# Fitting a helical minibinder to a bacterial primase/polymerase protein

The target is a bacterial DNA primase/polymerase bifunctional N-terminal domain-containing protein, possibly a single domain of it.

Target sequence: MQPAAETEYAIRLLAKGYICVPLCAGGKHLDLQAMEYHPLHLQARRKDLKELAFQSVAFHLSQKPPTGDDIRRWFRKFAGNVGILGGYSNLLILDFDDAATYLSWSSKHEALLSRTPIARSPNGFHVYLRTRDPTASSSLYAGMRRIGHVKALGGYVVGSPSMLKDGSSYSWLKDHSPFDVDPSPIEGLASLSLRAVSPFKYHYDRMLNRGFFEPP

Starting 71-residue minibinder: SKEEKLEELLKMLSILLDAAREKYYEKNGKTEDDDVSVYDVLEYMSEDQKDLYNSLKFEYSKIFFEILDEQ

The two are predicted to dock like this:
Amino acid sequence: MQPAAETEYAIRLLAKGYICVPLCAGGKHLDLQAMEYHPLHLQARRKDLKELAFQSVAFHLSQKPPTGDDIRRWFRKFAGNVGILGGYSNLLILDFDDAATYLSWSSKHEALLSRTPIARSPNGFHVYLRTRDPTASSSLYAGMRRIGHVKALGGYVVGSPSMLKDGSSYSWLKDHSPFDVDPSPIEGLASLSLRAVSPFKYHYDRMLNRGFFEPP
Amino acid sequence: SKEEKLEELLKMLSILLDAAREKYYEKNGKTEDDDVSVYDVLEYMSEDQKDLYNSLKFEYSKIFFEILDEQ
Repeated sequence: MQPAAETEYAIRLLAKGYICVPLCAGGKHLDLQAMEYHPLHLQARRKDLKELAFQSVAFHLSQKPPTGDDIRRWFRKFAGNVGILGGYSNLLILDFDDAATYLSWSSKHEALLSRTPIARSPNGFHVYLRTRDPTASSSLYAGMRRIGHVKALGGYVVGSPSMLKDGSSYSWLKDHSPFDVDPSPIEGLASLSLRAVSPFKYHYDRMLNRGFFEPP
Repeated sequence: SKEEKLEELLKMLSILLDAAREKYYEKNGKTEDDDVSVYDVLEYMSEDQKDLYNSLKFEYSKIFFEILDEQ
């Protein structure tokens, strides 16, 4: 996607309550340099340590969203991938690691899924939902089996359209883009025979309750 | 400095993540530089280790946000 088209796409998504962030070309990592963040954040080398910085950036942006001017600066010369934050506007993204697991689960929830944004990922699917009970990004379970991730506070997914170095891609399903439908509200994951397990819930509760984003 | 404090916290967090990753590898038969996320390994922390991790991550995030807000 050309930089001007990515900028317009991201601005349109922001207007619908989606925060887009630049990802490195062919990859899944935040392009912190394009976002003009301090170089120290760029020095983390190991994936799990990079994820700590990415989680902090994602959470911060969910509480202090970018302006249209921020988006224009981030995507000005950008030709990489696009990320979409969870947690902002009560957005909860189910990231299924496996297509067969998604298809089995989805057959039991057709009415809900007919009216919500869905993306195809290289090996699975992303389902965009909305909940009034925001949660931290976490592991997604069906019973005792871990089947993927929940991307919410402190999380993001590789958004559509995007392409990895191996040529695999992310795309919206037909009639299931954010421009076709809004994320369906849910009472909670239990109503979908799913659950989330997050070691970070205590952390985000503290951050939300300690007023990091409120004046003294 | 805030940068020095952030680096110190990152070192302490890496020690906890390394310990959890060793348990993850033992239980799952993996042995190295698999593309292992923090979410995969945090499930292998004890409750005390999770408490310490969360406390350290809170301080890391606090300083990180201060740096972001100054930009």

The site is largely helical. The binder's first helix meets target R46, D48, L49 and L52, while its second reaches a patch of strands around target S138 and H149. Its third lies along two target stretches, roughly L52 to K64 and P199 to F213.

None of these binders has been made or assayed; all structures and binding effects are computed.

## 1. F64V

Here's what F64V does to this binder: it lowers predicted affinity. In the third helix, F64 rests against target H41, A53, S56 and V57. With valine, the complex cannot be modelled reliably. A small branched side chain presumably leaves much of the ring's space empty. The starting design remains the running best.

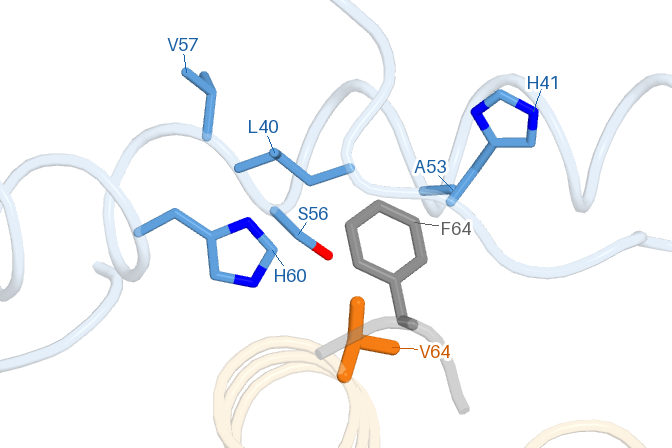
F64V beside target H41, A53, S56 and V57, with the old side chain gray, the new one orange and target residues blue. The close-ups each come from a single predicted structure, whose polar contacts are dashed; some don't hold up in repeat predictions, and the text doesn't count them.

## 2. S55Y

According to the prediction, the S55Y variant binds far worse than the running best. This third-helix serine only grazes target R206, yet the tyrosine design has no dependable placement and is dropped. The ring may be too bulky here, though the contacts do not establish a cause.

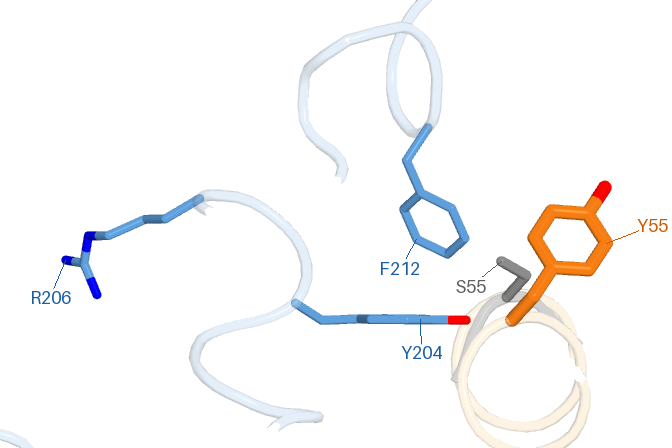
S55Y with target Y204, R206 and F212.

## 3. L13A

Put simply, L13A is predicted to make this binder stick less tightly. From the first helix, L13 leans on target L52, whereas alanine merely brushes target L49. Shortening the side chain probably sacrifices useful hydrophobic burial, and leucine stays.

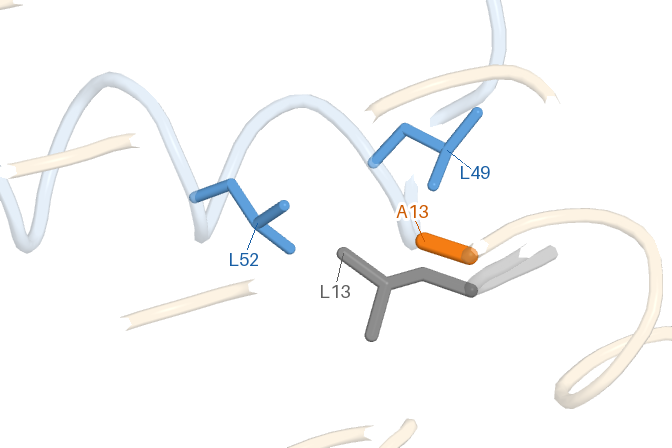
L13A near target L49 and L52.

## 4. L10F

Probably, L10F leaves the binder holding the target less tightly, judging by the prediction. One turn from position 13, L10 touches target L49. The phenylalanine design finds no trustworthy binding arrangement and is set aside. Both residues are hydrophobic, so the difficulty may be the ring's size and rigidity.

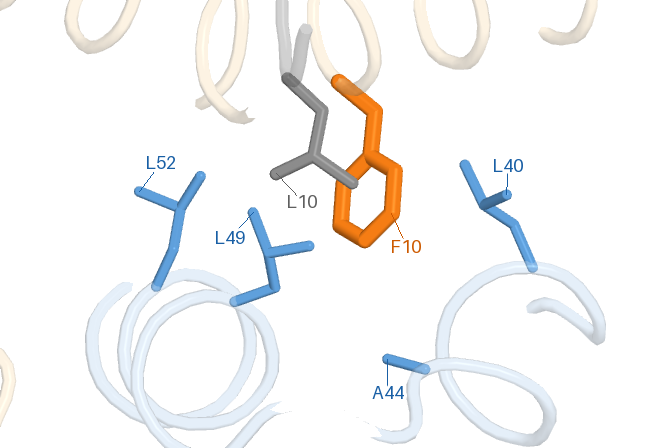
L10F among target L40, A44, L49 and L52.

## 5. K57Q

If K57Q were made, binding would be expected to suffer. In the third helix, K57 lies against target L52, F200 and H203 and hydrogen-bonds to target Q55. The glutamine complex is too uncertain to interpret. Glutamine offers less hydrocarbon than lysine, which may matter among these largely nonpolar neighbors. The running best is unchanged.

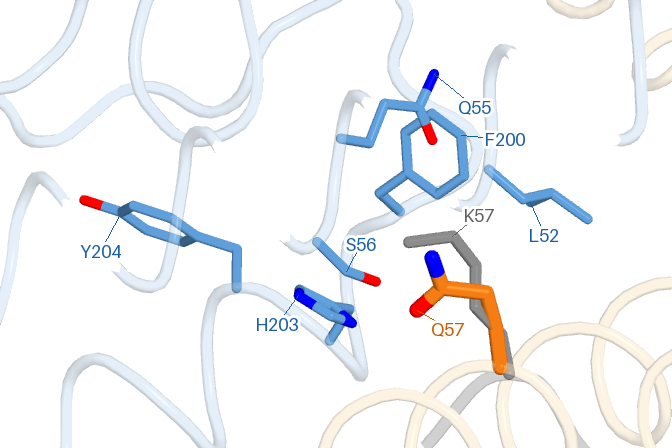
K57Q with target L52, Q55, F200 and H203.

## 6. Y39V

Here's what Y39V does: it raises predicted affinity. The second-helix tyrosine touches target S137, S138, H149 and F200, and valine retains only S138. Nearby, binder D40 gains a hydrogen bond to target H149 and binder V38 reaches target L52, although binder K57 loses its bond to target Q55. Removing the ring may let its neighbors settle more favorably. This design becomes the running best.

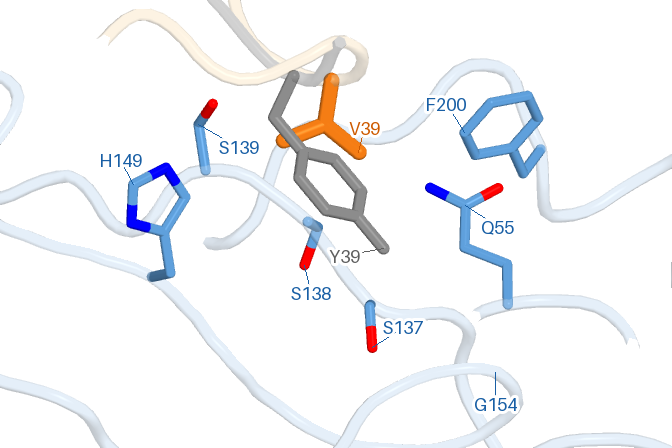
Y39V beside target S137, S138, H149 and F200.

## 7. S61A and D69E

According to the prediction, the variant with S61A and D69E binds far worse than the running best. Both positions lie in the third helix. S61 now hydrogen-bonds to target H203 and touches target M207, while alanine only skims target S56. Glutamate at 69 preserves the salt bridge to target K64 but loses aspartate's hydrogen bond to target H60. Either missing bond could contribute, and neither mutation is kept.

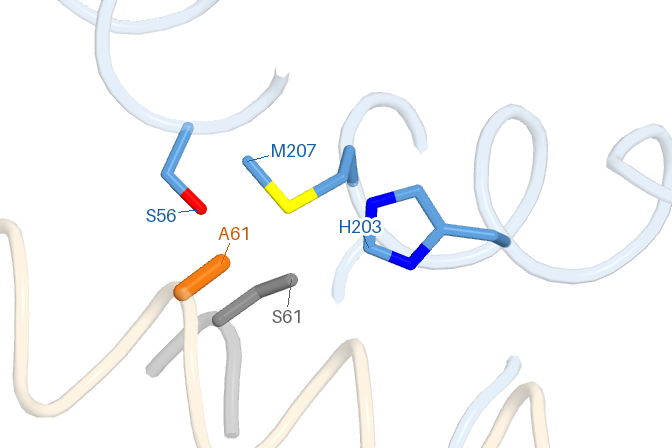
S61A with target S56, H203 and M207.

## 8. L17F and K57S

Put simply, L17F and K57S together make the modelled binder stick much less tightly. In the first helix, position 17 trades target D48 for E51, and neighboring binder D18 loses its salt bridge to target R46. Serine at 57 gives up lysine's contact with target L52 and finds no lasting partner. The cost cannot be divided between the mutations, and both are discarded.

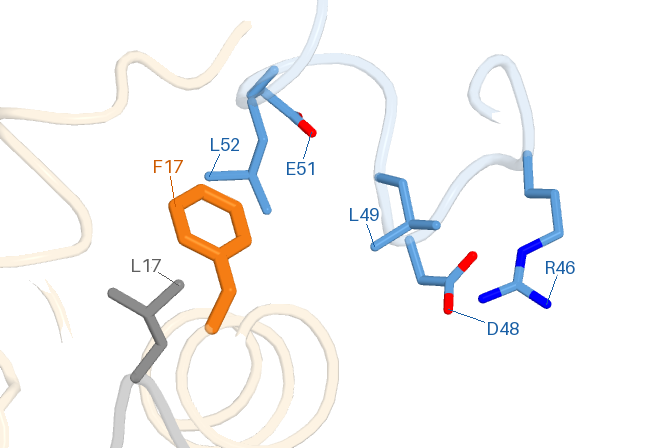
L17F near target R46, D48, E51 and L52.

## 9. S37E

Probably, S37E leaves the binder gripping the target more tightly, as modelled. In the loop before the second helix, serine scarcely reaches target E51 and H149. Glutamate lies against H149 and forms a salt bridge with target K151, while binder D35 gains one with target K28. These attractions seem to outweigh placing a negative charge near target E51 and D95. S37E joins Y39V in the running best.

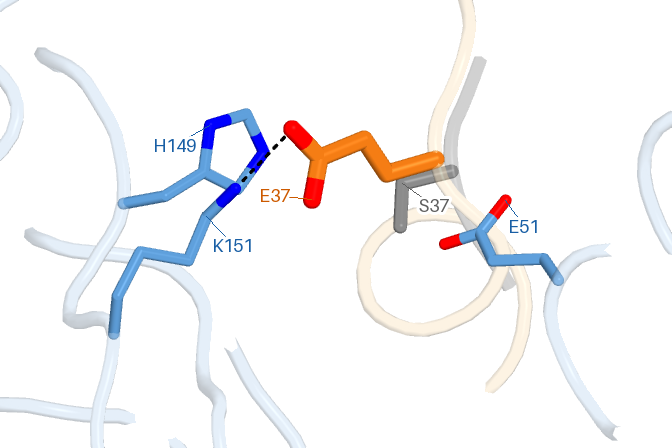
S37E with target E51, H149 and K151.

## 10. R21F and K57M

If R21F and K57M were made, binding would be expected to improve. In the first helix, R21 forms a salt bridge with target D48 but sits near the positive target R46. Phenylalanine stays against D48, with neither the attraction nor the repulsion. At 57, lysine by now touches only target L52. Methionine retains that contact and adds target H203, including a backbone hydrogen bond.

Methionine plausibly supplies lysine's reach without the cost of burying a charge, but neither mutation is tried alone. Both enter the running best.

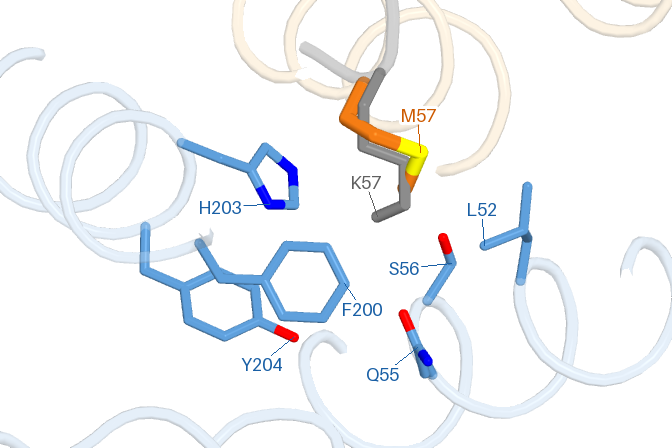
K57M among target L52, Q55, F200 and H203.

## 11. L42Y

Here's what L42Y does: it keeps predicted affinity about the same. The second-helix leucine touches target P199 and F200, and tyrosine keeps only P199. Gains elsewhere, such as binder V38 meeting target L52, may offset losses such as the hydrogen bond from binder E43 to target Y141. The running best retains leucine.

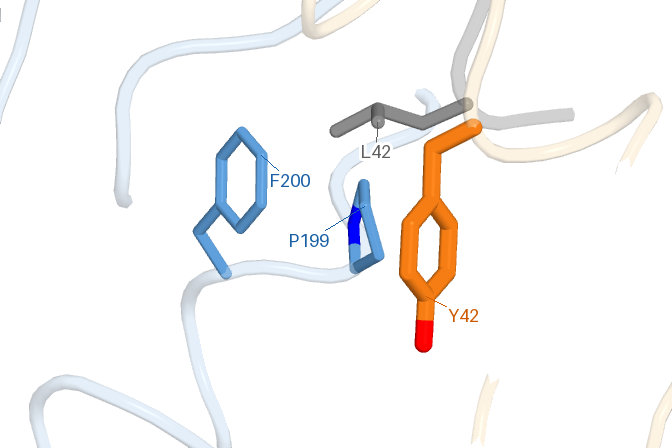
L42Y beside target P199 and F200.

## 12. V36D

According to the prediction, the V36D variant binds far worse than the running best. This loop valine makes a backbone hydrogen bond to target K47, and the aspartate design cannot be placed with confidence. Another acid between binder D35 and E37 might distort the loop through repulsion, though no contact demonstrates this. Valine stays.

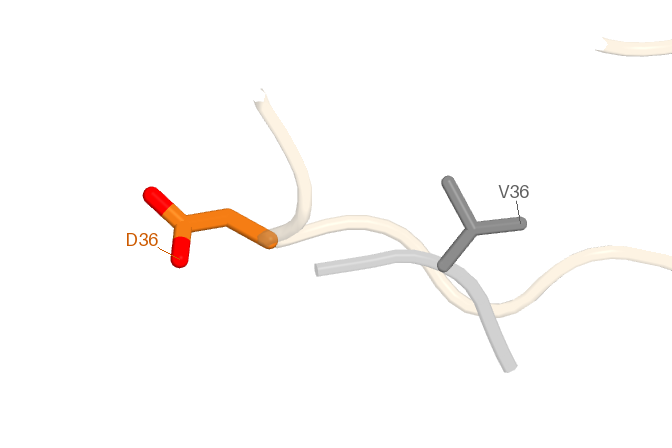
The V36D variant laid onto the earlier design's pose, with no target residue close enough to draw.

## 13. N54F and S61H

Put simply, N54F with S61H is expected to make the binder stick far less tightly. In the third helix, N54 hydrogen-bonds to the backbone of target P199 and touches target Y202. Phenylalanine cannot make that bond and meets target F200 and H203 instead. Histidine at 61 exchanges serine's bond to target H203 for one to S56, and presses against target Q55, F59 and F212. The new contacts apparently fail to replace the original polar fit, and the pair is dropped.

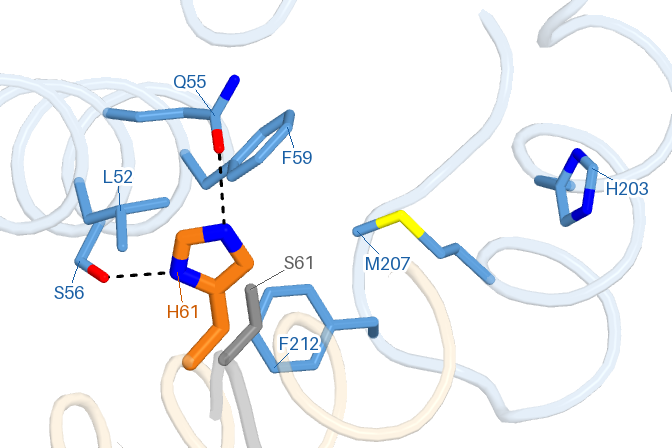
S61H with target Q55, S56, F59, H203 and F212.

## 14. N54F and F58Y

Probably, N54F with F58Y leaves the binder less tightly bound, going by the prediction. Position 54 again loses its bond to target P199. One turn along, tyrosine keeps F58's contacts with target R206 and M207, adds F212 and hydrogen-bonds to R210. The setback is smaller than in the preceding design, but the running best stands.

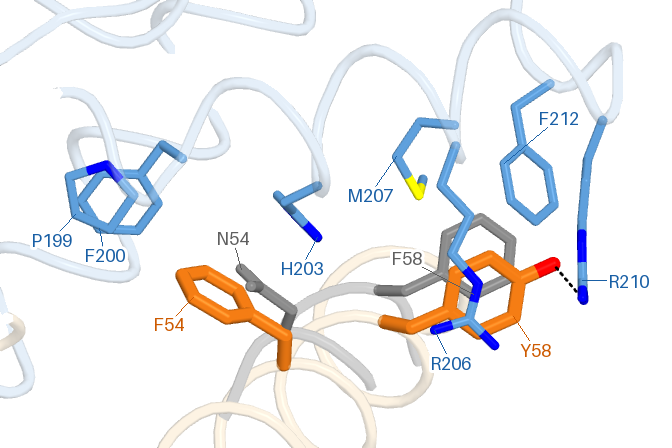
F58Y and N54F with target P199, F200, H203, R206, M207 and R210.

## 15. E7L and N54F

If E7L and N54F were made, predicted binding would be severely compromised. In the first helix, E7 has no persistent target partner, and leucine only brushes target L40. F54 once more lacks the bond to target P199, and neither mutation is kept. Every N54F design also loses the backbone bond between binder V36 and target K47. N54F is thus the common suspect, although it is never isolated.

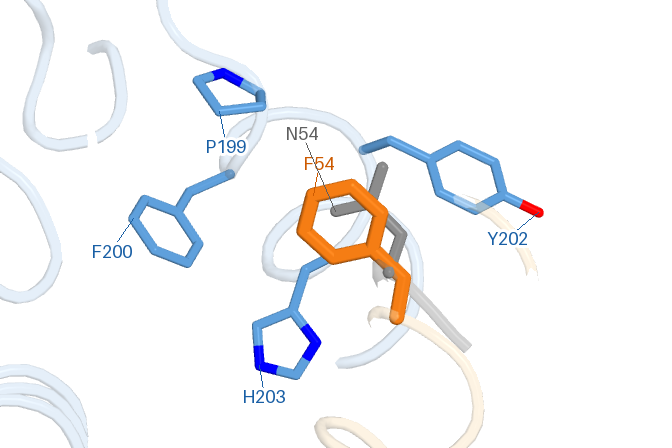
N54F beside target P199, F200, Y202 and H203.

## 16. F65S

Here's what F65S does: it leaves computed affinity roughly unchanged. The third-helix phenylalanine touches target S56, F59, H60, M207 and F213, whereas serine keeps only H60 and hydrogen-bonds to it. New contacts from binder Y60 and S61 to target S56 may help compensate. A well-surrounded ring is therefore not necessarily essential. The running best keeps F65.

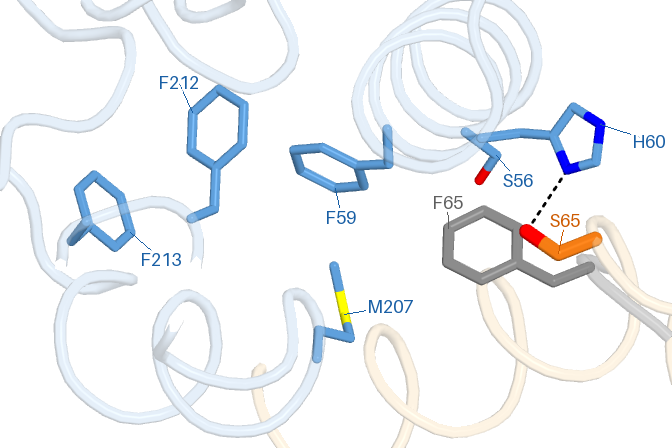
F65S among target S56, F59, H60, M207 and F213.

## The final design

The best overall is design 10, which carries R21F, S37E, Y39V and K57M. It is predicted to bind far better than the start, and its interface is modelled with confidence.

Final sequence: SKEEKLEELLKMLSILLDAAFEKYYEKNGKTEDDDVEVVDVLEYMSEDQKDLYNSLMFEYSKIFFEILDEQ

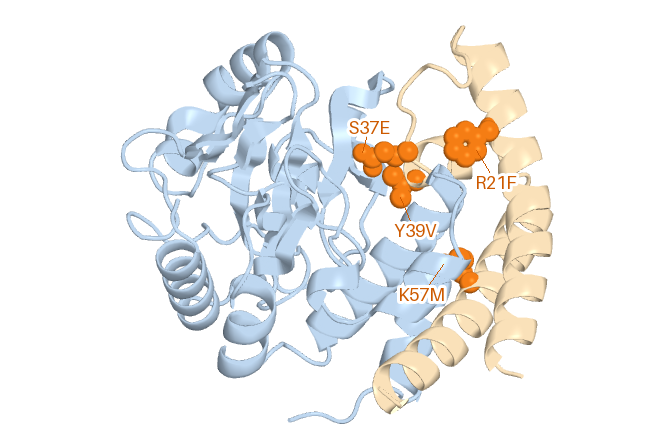
The final complex, with the target pale blue, the binder pale orange and side chains that differ from the start as orange spheres.

## What this target wants from a binder

Along the target helix from L49 to V57, the predictions favor hydrophobic side chains of particular sizes: leucine at binder positions 10 and 13, and phenylalanine at 64. Methionine at 57 and phenylalanine at 21 are favored as a pair. At the strand patch, they favor a compact valine at binder position 39 and a glutamate at 37 that reaches target K151.

The best design also preserves hydrogen bonds from binder N54, S61 and D69 to target P199, H203 and H60, respectively, though the evidence for their value comes from paired mutations. Binder positions 42 and 65 are more forgiving, accepting tyrosine and serine, respectively.

The predictions argue against aromatic rings at binder positions 10, 55 and probably 54, smaller side chains at 13 and 64, shorter polar ones at 57, and aspartate at 36.